# Designing a minibinder against a Chitinophagaceae VOC domain protein

The target is a VOC domain-containing protein from Chitinophagaceae, and the sequence shown may be just one domain of it.

Target sequence: MGTNAAFAPVLAIKVLAPAVEFYKKAFGAEEVLIVKNEDGSIHVAELTFQGMVFHLHQEMPGPGKERAPETVAGTTVDVGVFLDDPDSLMDKALAAGARLLSAMKDYEYGYRQGSFEDPFGHHWTLQKKLANAWTGVIGPDGQKVG

Starting binder, 78 residues: MRLEVEVENDNDEEVEVEAELIDDGILRVLLDFGDRIFDFYRPPSGADEPVDTRHSLTVENKDGKKLKITFTLVEEER

The site includes a target strand running from Glu31 to Lys36, nearby strand residues His43, Val44, Glu46, His55 and His57, and loop residues such as Glu38, Met60, Pro61 and Lys65. Binder strand 5 pairs with the first stretch through backbone hydrogen bonds, while strand 4 reaches the histidines.

Every structure and outcome here is a computed prediction, with no laboratory measurement behind it. Each mutant is made from, and compared with, the working design: the best one so far. Replacements are always in the binder.

## F38A

Q: What happens when Phe38, on binder strand 4, becomes alanine?

A: F38A comes out behind in the prediction and is dropped. The phenylalanine rests against target Val35 and Val44, whereas the mutant cannot be placed reliably on the target. A methyl group is probably too small to cover this hydrophobic patch.

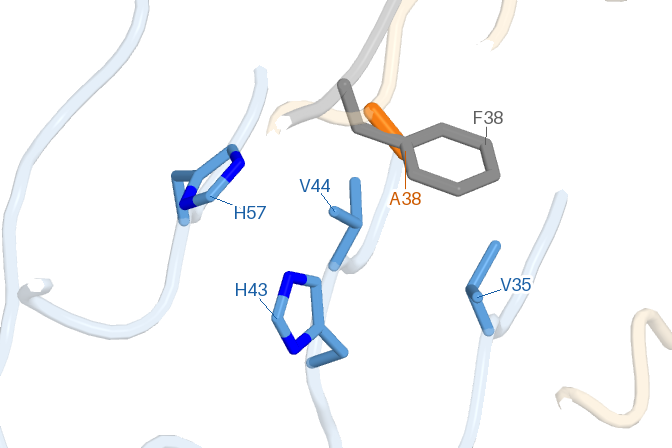
F38A near target Val35, His43, Val44 and His57, with the old side chain gray, the new one orange and target residues blue. Dashes in these pictures mark polar contacts in a single prediction; the text goes by what most predictions agree on, which may be fewer bonds.

## I26L/F38E

Q: How does glutamate fare at position 38, together with leucine at 26 on strand 3?

A: Predicted affinity is lower for I26L/F38E, so the starting design stays. Binder Ile26 originally leans on target Lys65 and Phe38 on the valines, but the mutant's binding arrangement is uncertain. A charge on a nonpolar patch is a plausible cost, though I26L may contribute.

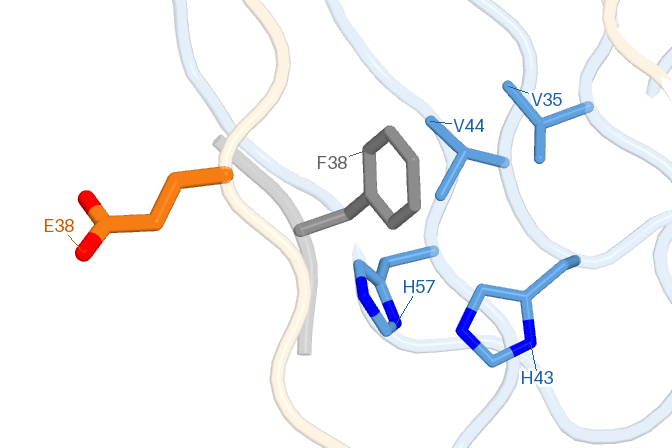
F38E beside target Val35, His43, Val44 and His57.

## R36E/L57M

Q: What follows from reversing the charge at 36 on strand 4 and putting methionine at 57 on strand 5?

A: R36E/L57M is predicted to be deleterious and is discarded. Binder Arg36 forms a salt bridge with target Glu46 and touches Leu33, while binder Leu57 meets target Val35. No dependable complex emerges for the mutant. Glutamate could repel Glu46, but its effect cannot be separated from methionine's.

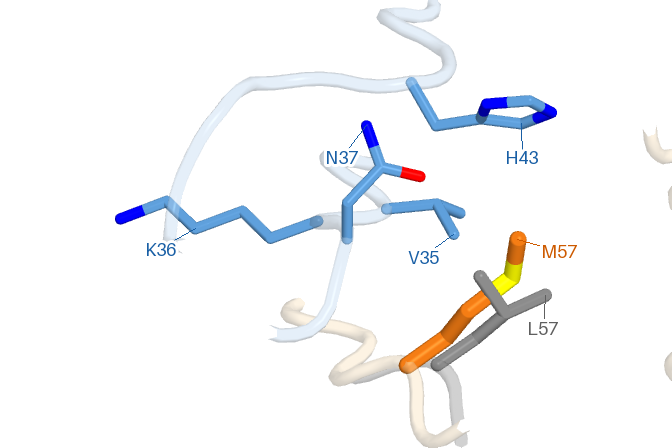
L57M with target Val35, Lys36, Asn37 and His43.

## V59I/K62V

Q: What about isoleucine at 59 on strand 5, with valine at loop position 62?

A: V59I/K62V is expected to hurt and is not kept. Binder Val59 sits against target Leu33 and Val35, and binder Lys62 touches target Val32 and pairs with its backbone. The mutant's position is too uncertain to read contacts from, so either replacement could be responsible.

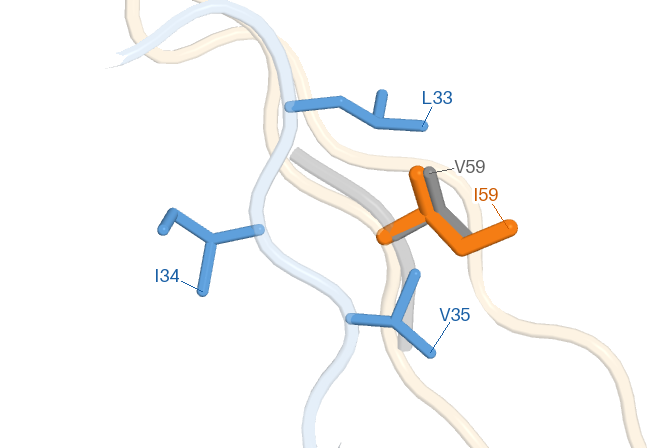
V59I next to target Leu33, Ile34 and Val35.

## F40I/S45K

Q: How does the binder respond to isoleucine at 40 on strand 4 and lysine at loop position 45?

A: Predicted affinity increases, and F40I/S45K becomes the working design. The contacts do not explain why. Binder Phe40 lies against target His43, whereas Ile40 only grazes His43 and Met60. Neither residue at 45 has a lasting target contact, and binder Ser56 loses a backbone hydrogen bond to target Glu38.

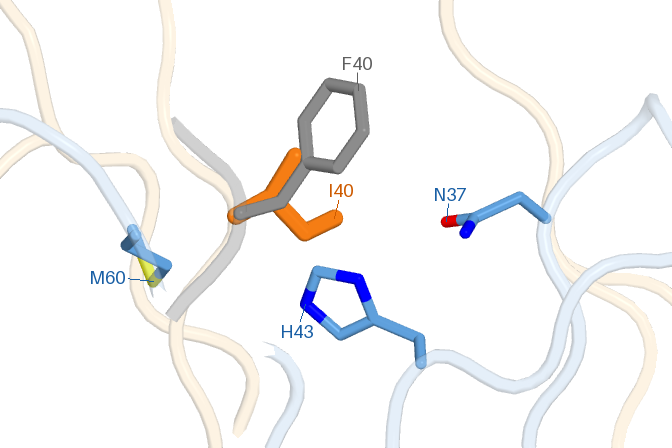
F40I among target Asn37, His43 and Met60.

## N61S

Q: What does serine do in place of Asn61 on strand 5?

A: N61S lowers predicted affinity and is set aside. Both side chains only brush target Val32 and Leu33, so the contacts offer no explanation. Asparagine might support the binder's own shape at the end of this strand.

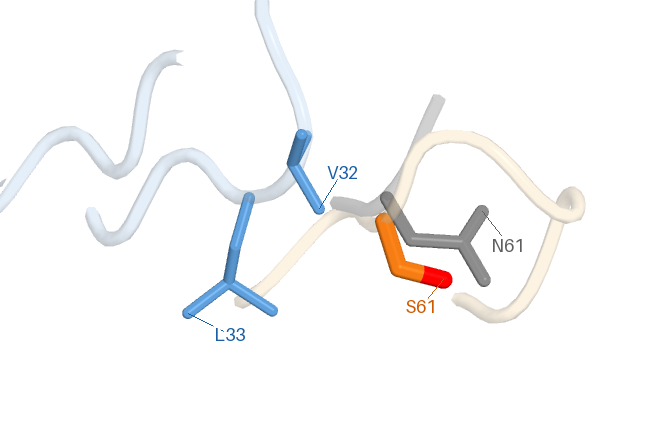
N61S near target Val32 and Leu33.

## N61D/K62M

Q: And aspartate at 61, combined with methionine at 62?

A: N61D/K62M comes out behind in the prediction, leaving the working design unchanged. Binder residue 61 still skims target Val32 and Leu33, and Met62 retains the backbone bond to Val32. The pair makes the binder more negative near target Glu31, a possible cost that the contacts do not establish.

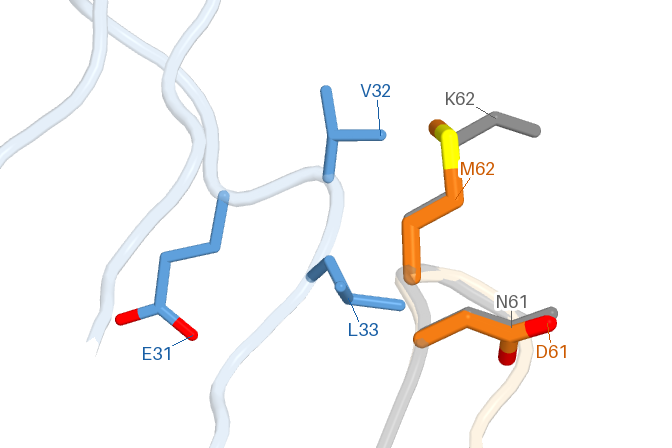
N61D/K62M alongside target Glu31, Val32 and Leu33.

## F38L/D39T

Q: What is the effect of leucine at 38 and threonine at 39, neighbors on strand 4?

A: F38L/D39T is predicted to be neutral and is not adopted. Binder Leu38 keeps phenylalanine's contact with target Val44 but exchanges Val35 for His55, while binder Ile40 now reaches Val35 and Val44. Thr39 gives up aspartate's salt bridge to target Lys65 and its backbone bonds to His43 and His57. Gains and losses may cancel.

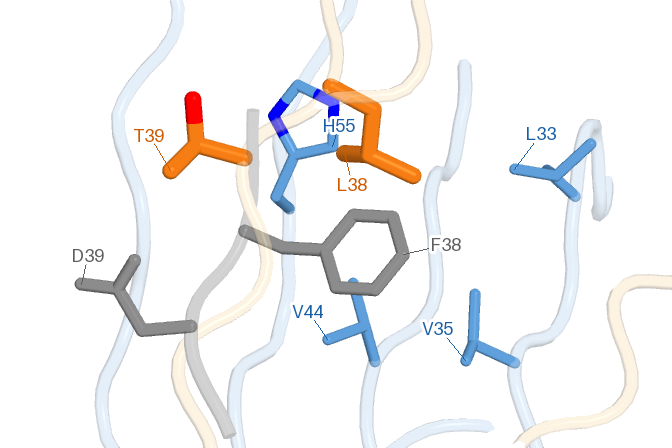
F38L/D39T with target Leu33, Val35, Val44 and His55, the old binder overlaid on the new pose.

## I22E/F38L/I40F/R42T

Q: What if Leu38 comes with glutamate at 22 on strand 2, a return to Phe40, and threonine at 42 on strand 4?

A: Predicted affinity is higher, making I22E/F38L/I40F/R42T the working design. The binder shifts on the target. Its Leu38 meets target Val44 and His55, and Phe40 covers Val35, His43 and Val44, far more than isoleucine did. Thr42 gains contact with target His43, and Glu22 just reaches Lys65.

Elsewhere, binder Phe33 settles on target Leu33, and binder Tyr41 makes backbone hydrogen bonds to His43 and His57. Fuller hydrophobic coverage may explain the gain, but no single replacement can take the credit.

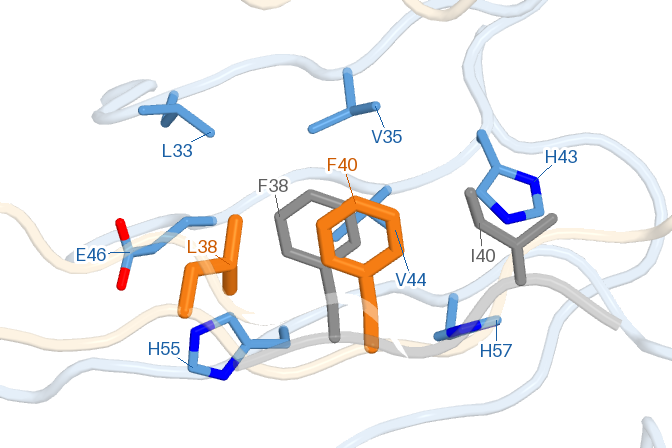
F38L/I40F with target Leu33, Val35, His43, Val44, Glu46, His55 and His57, the old binder overlaid on the new pose.

## L57Y

Q: How does tyrosine compare with leucine at 57 on strand 5?

A: L57Y is predicted to be deleterious, so leucine stays. Tyrosine keeps the contact with target Val35 and adds His43, and binder Pro44 gains target Pro61. Extra contacts therefore do not guarantee a better prediction. The rigid, polar-tipped ring may fit this space less comfortably.

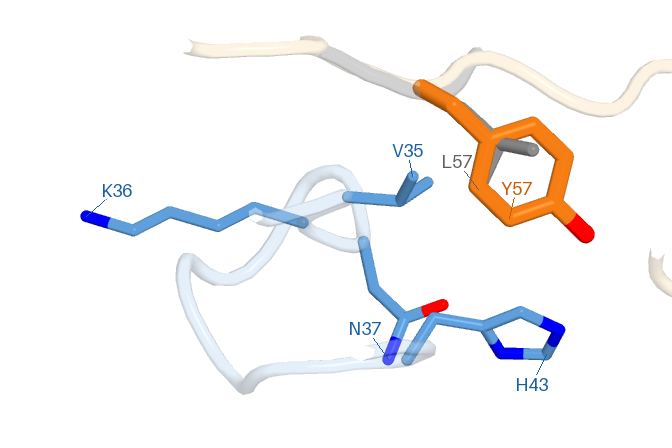
L57Y beside target Val35, Lys36, Asn37 and His43.

## F33H/L57V

Q: What comes of valine at 57, paired with histidine at 33 on strand 3?

A: Predicted affinity decreases sharply, and F33H/L57V is rejected. Binder His33 loses phenylalanine's hold on target Leu33, though Val57 still touches target Val35 and adds Lys36. The binder moves, its Phe40 leaves target Val35 and Val44, and its Arg28 approaches the like-charged target Lys65. Reduced hydrophobic coverage is a likely cause, to which both replacements could contribute.

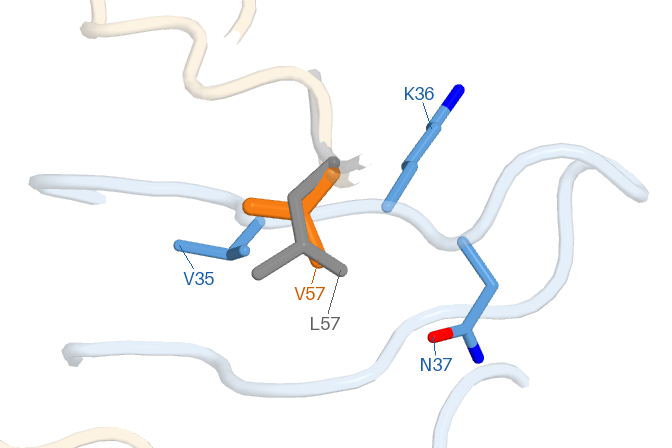
L57V with target Val35, Lys36 and Asn37.

## R36S

Q: What happens when Arg36 on strand 4 shrinks to serine?

A: R36S comes out ahead in the prediction and is carried forward. A hydrogen bond to target Glu46 replaces the salt bridge. Binder Leu38 gains target Leu33 and Glu46, and Phe40 trades Val35 for His57, although binder Val59 loses Leu33. The small polar side chain may let the strand settle closer while still satisfying the carboxylate.

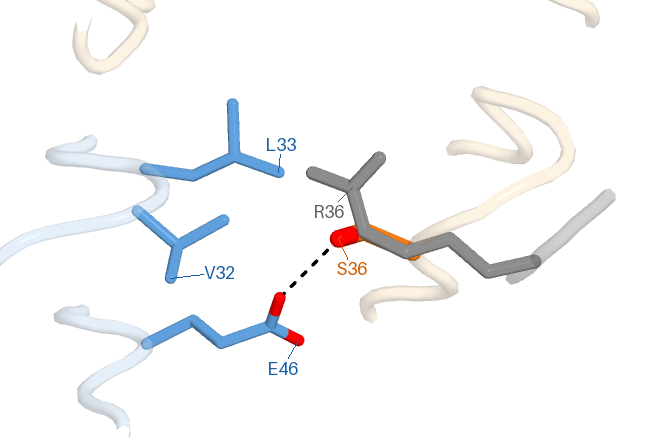
R36S near target Val32, Leu33 and Glu46.

## S36W/L57Y

Q: How does tryptophan at 36 fare alongside tyrosine at 57?

A: S36W/L57Y is expected to hurt greatly and is dropped. Binder Trp36 touches target Val32 in place of bonding to Glu46, and Tyr57 again adds His43 to Val35. Binder Phe33 loses target Leu33, Leu38 loses Glu46, and Phe40 loses His57. Tyrosine alone cost less in an earlier background, suggesting that tryptophan's bulk adds to the damage.

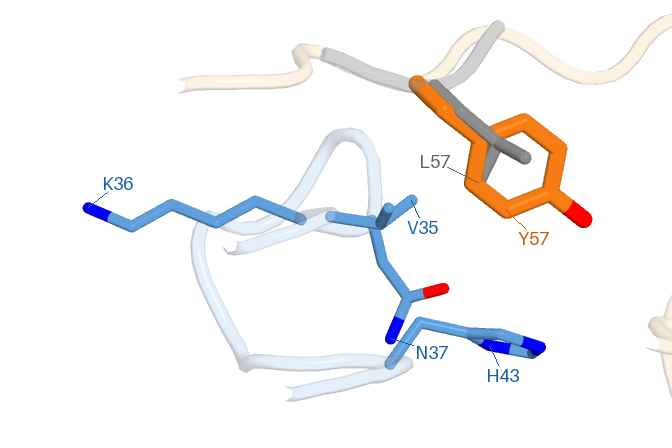
L57Y, from the double mutant, with target Val35, Lys36, Asn37 and His43.

## I37V/S56T

Q: What do valine at 37 on strand 4 and threonine at 56 on strand 5 change?

A: Predicted affinity is about the same for I37V/S56T, and the working design stands. Either residue at binder position 37 only grazes target Glu46 and His55. Thr56 loses serine's backbone bond and close contact with target Glu38, which suggests that this peripheral link is dispensable.

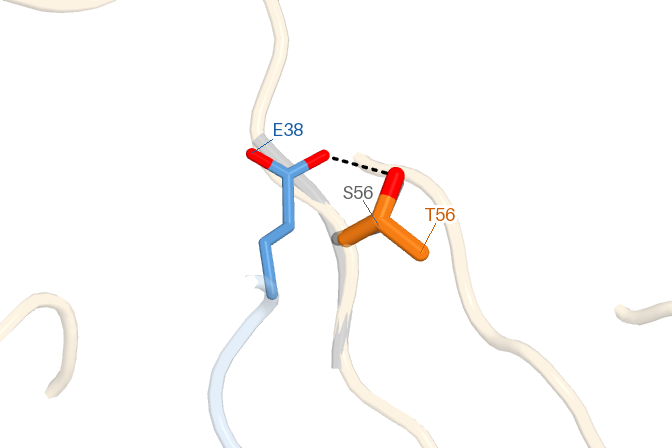
S56T next to target Glu38.

## P43I/E60L

Q: What about isoleucine at loop position 43 and leucine at 60 on strand 5?

A: P43I/E60L gives lower predicted affinity and is not retained. Binder Ile43 lies against target Met60 and Pro61, where proline hardly reached Met60. Leu60 preserves the backbone pairing with target Ile34 and adds Lys36. However, binder Ser36 loses its bond to Glu46, and Leu38 leaves Glu46 and His55 for Val44. These losses may outweigh the new contacts at the edges.

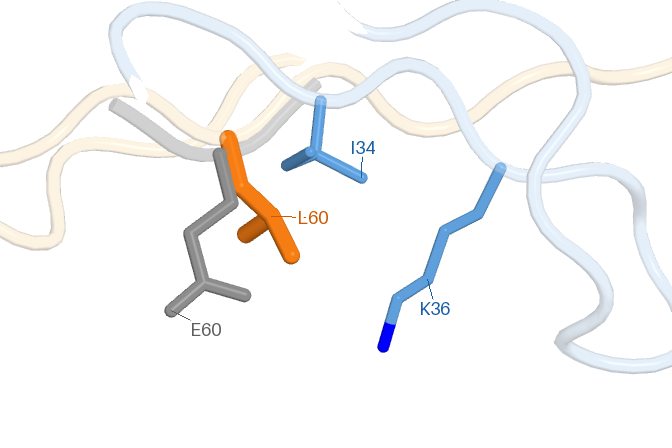
E60L beside target Ile34 and Lys36.

## I37R/K45D

Q: How does arginine at 37 on strand 4 combine with aspartate at loop position 45?

A: I37R/K45D is predicted to be beneficial and becomes the working design. As before, binder residue 37 only skims target Glu46 and His55, and residue 45 skims Pro61. Binder Phe40 regains target Val35 but leaves His57, and Val59 regains Leu33. The benefit may be indirect, and neither replacement is tested alone.

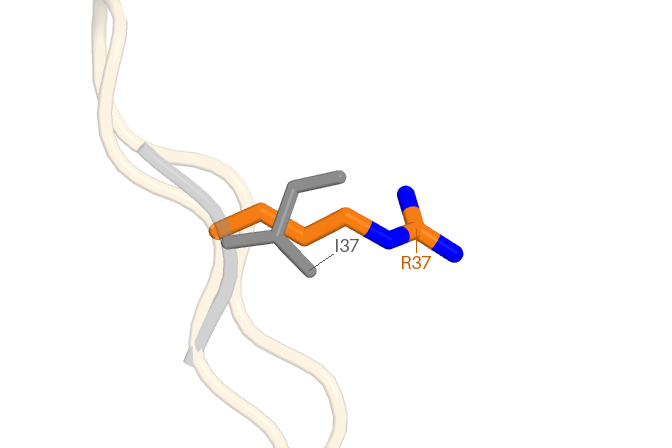
I37R, with no target residue close enough to be drawn.

## The final design

The best design carries I22E/R36S/I37R/F38L/R42T/S45D relative to the start. It comes out far ahead in the prediction, with a confidently modelled interface.

Final sequence: MRLEVEVENDNDEEVEVEAELEDDGILRVLLDFGDSRLDFYTPPDGADEPVDTRHSLTVENKDGKKLKITFTLVEEER

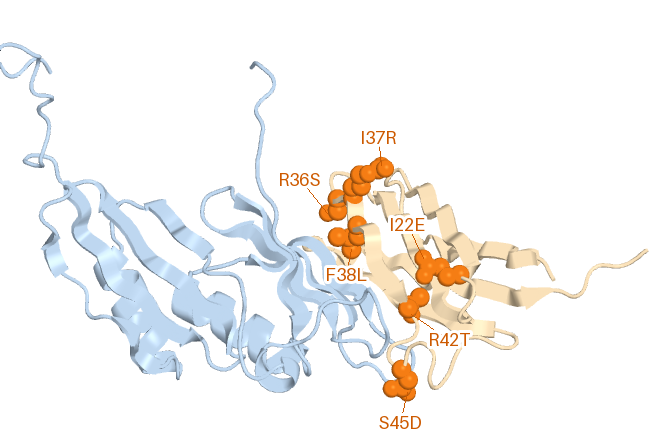
The final complex, with the target pale blue, the binder pale orange and side chains that differ from the start as orange spheres.

## What this target wants

The predictions favor a binder strand paired with the target's backbone: binder Thr58, Glu60 and Lys62 bond to target Lys36, Ile34 and Val32. Binder Tyr41 adds backbone bonds to target His43 and His57.

They also favor hydrophobic cover for target Leu33, Val35 and Val44, supplied by binder Phe33, Leu38, Phe40, Leu57 and Val59. Position 38 appears to need a sizeable nonpolar side chain. Phenylalanine suits 40 in the final arrangement, although isoleucine served earlier. At 36, small polar serine is preferred to arginine opposite target Glu46.

The predictions argue against alanine at 38, tyrosine at 57 and serine at 61. Evidence against glutamate at 36 or 38, tryptophan at 36 and histidine at 33 is less direct, because each came with another replacement. Added contacts are not expected to help when they come at the expense of the central packing.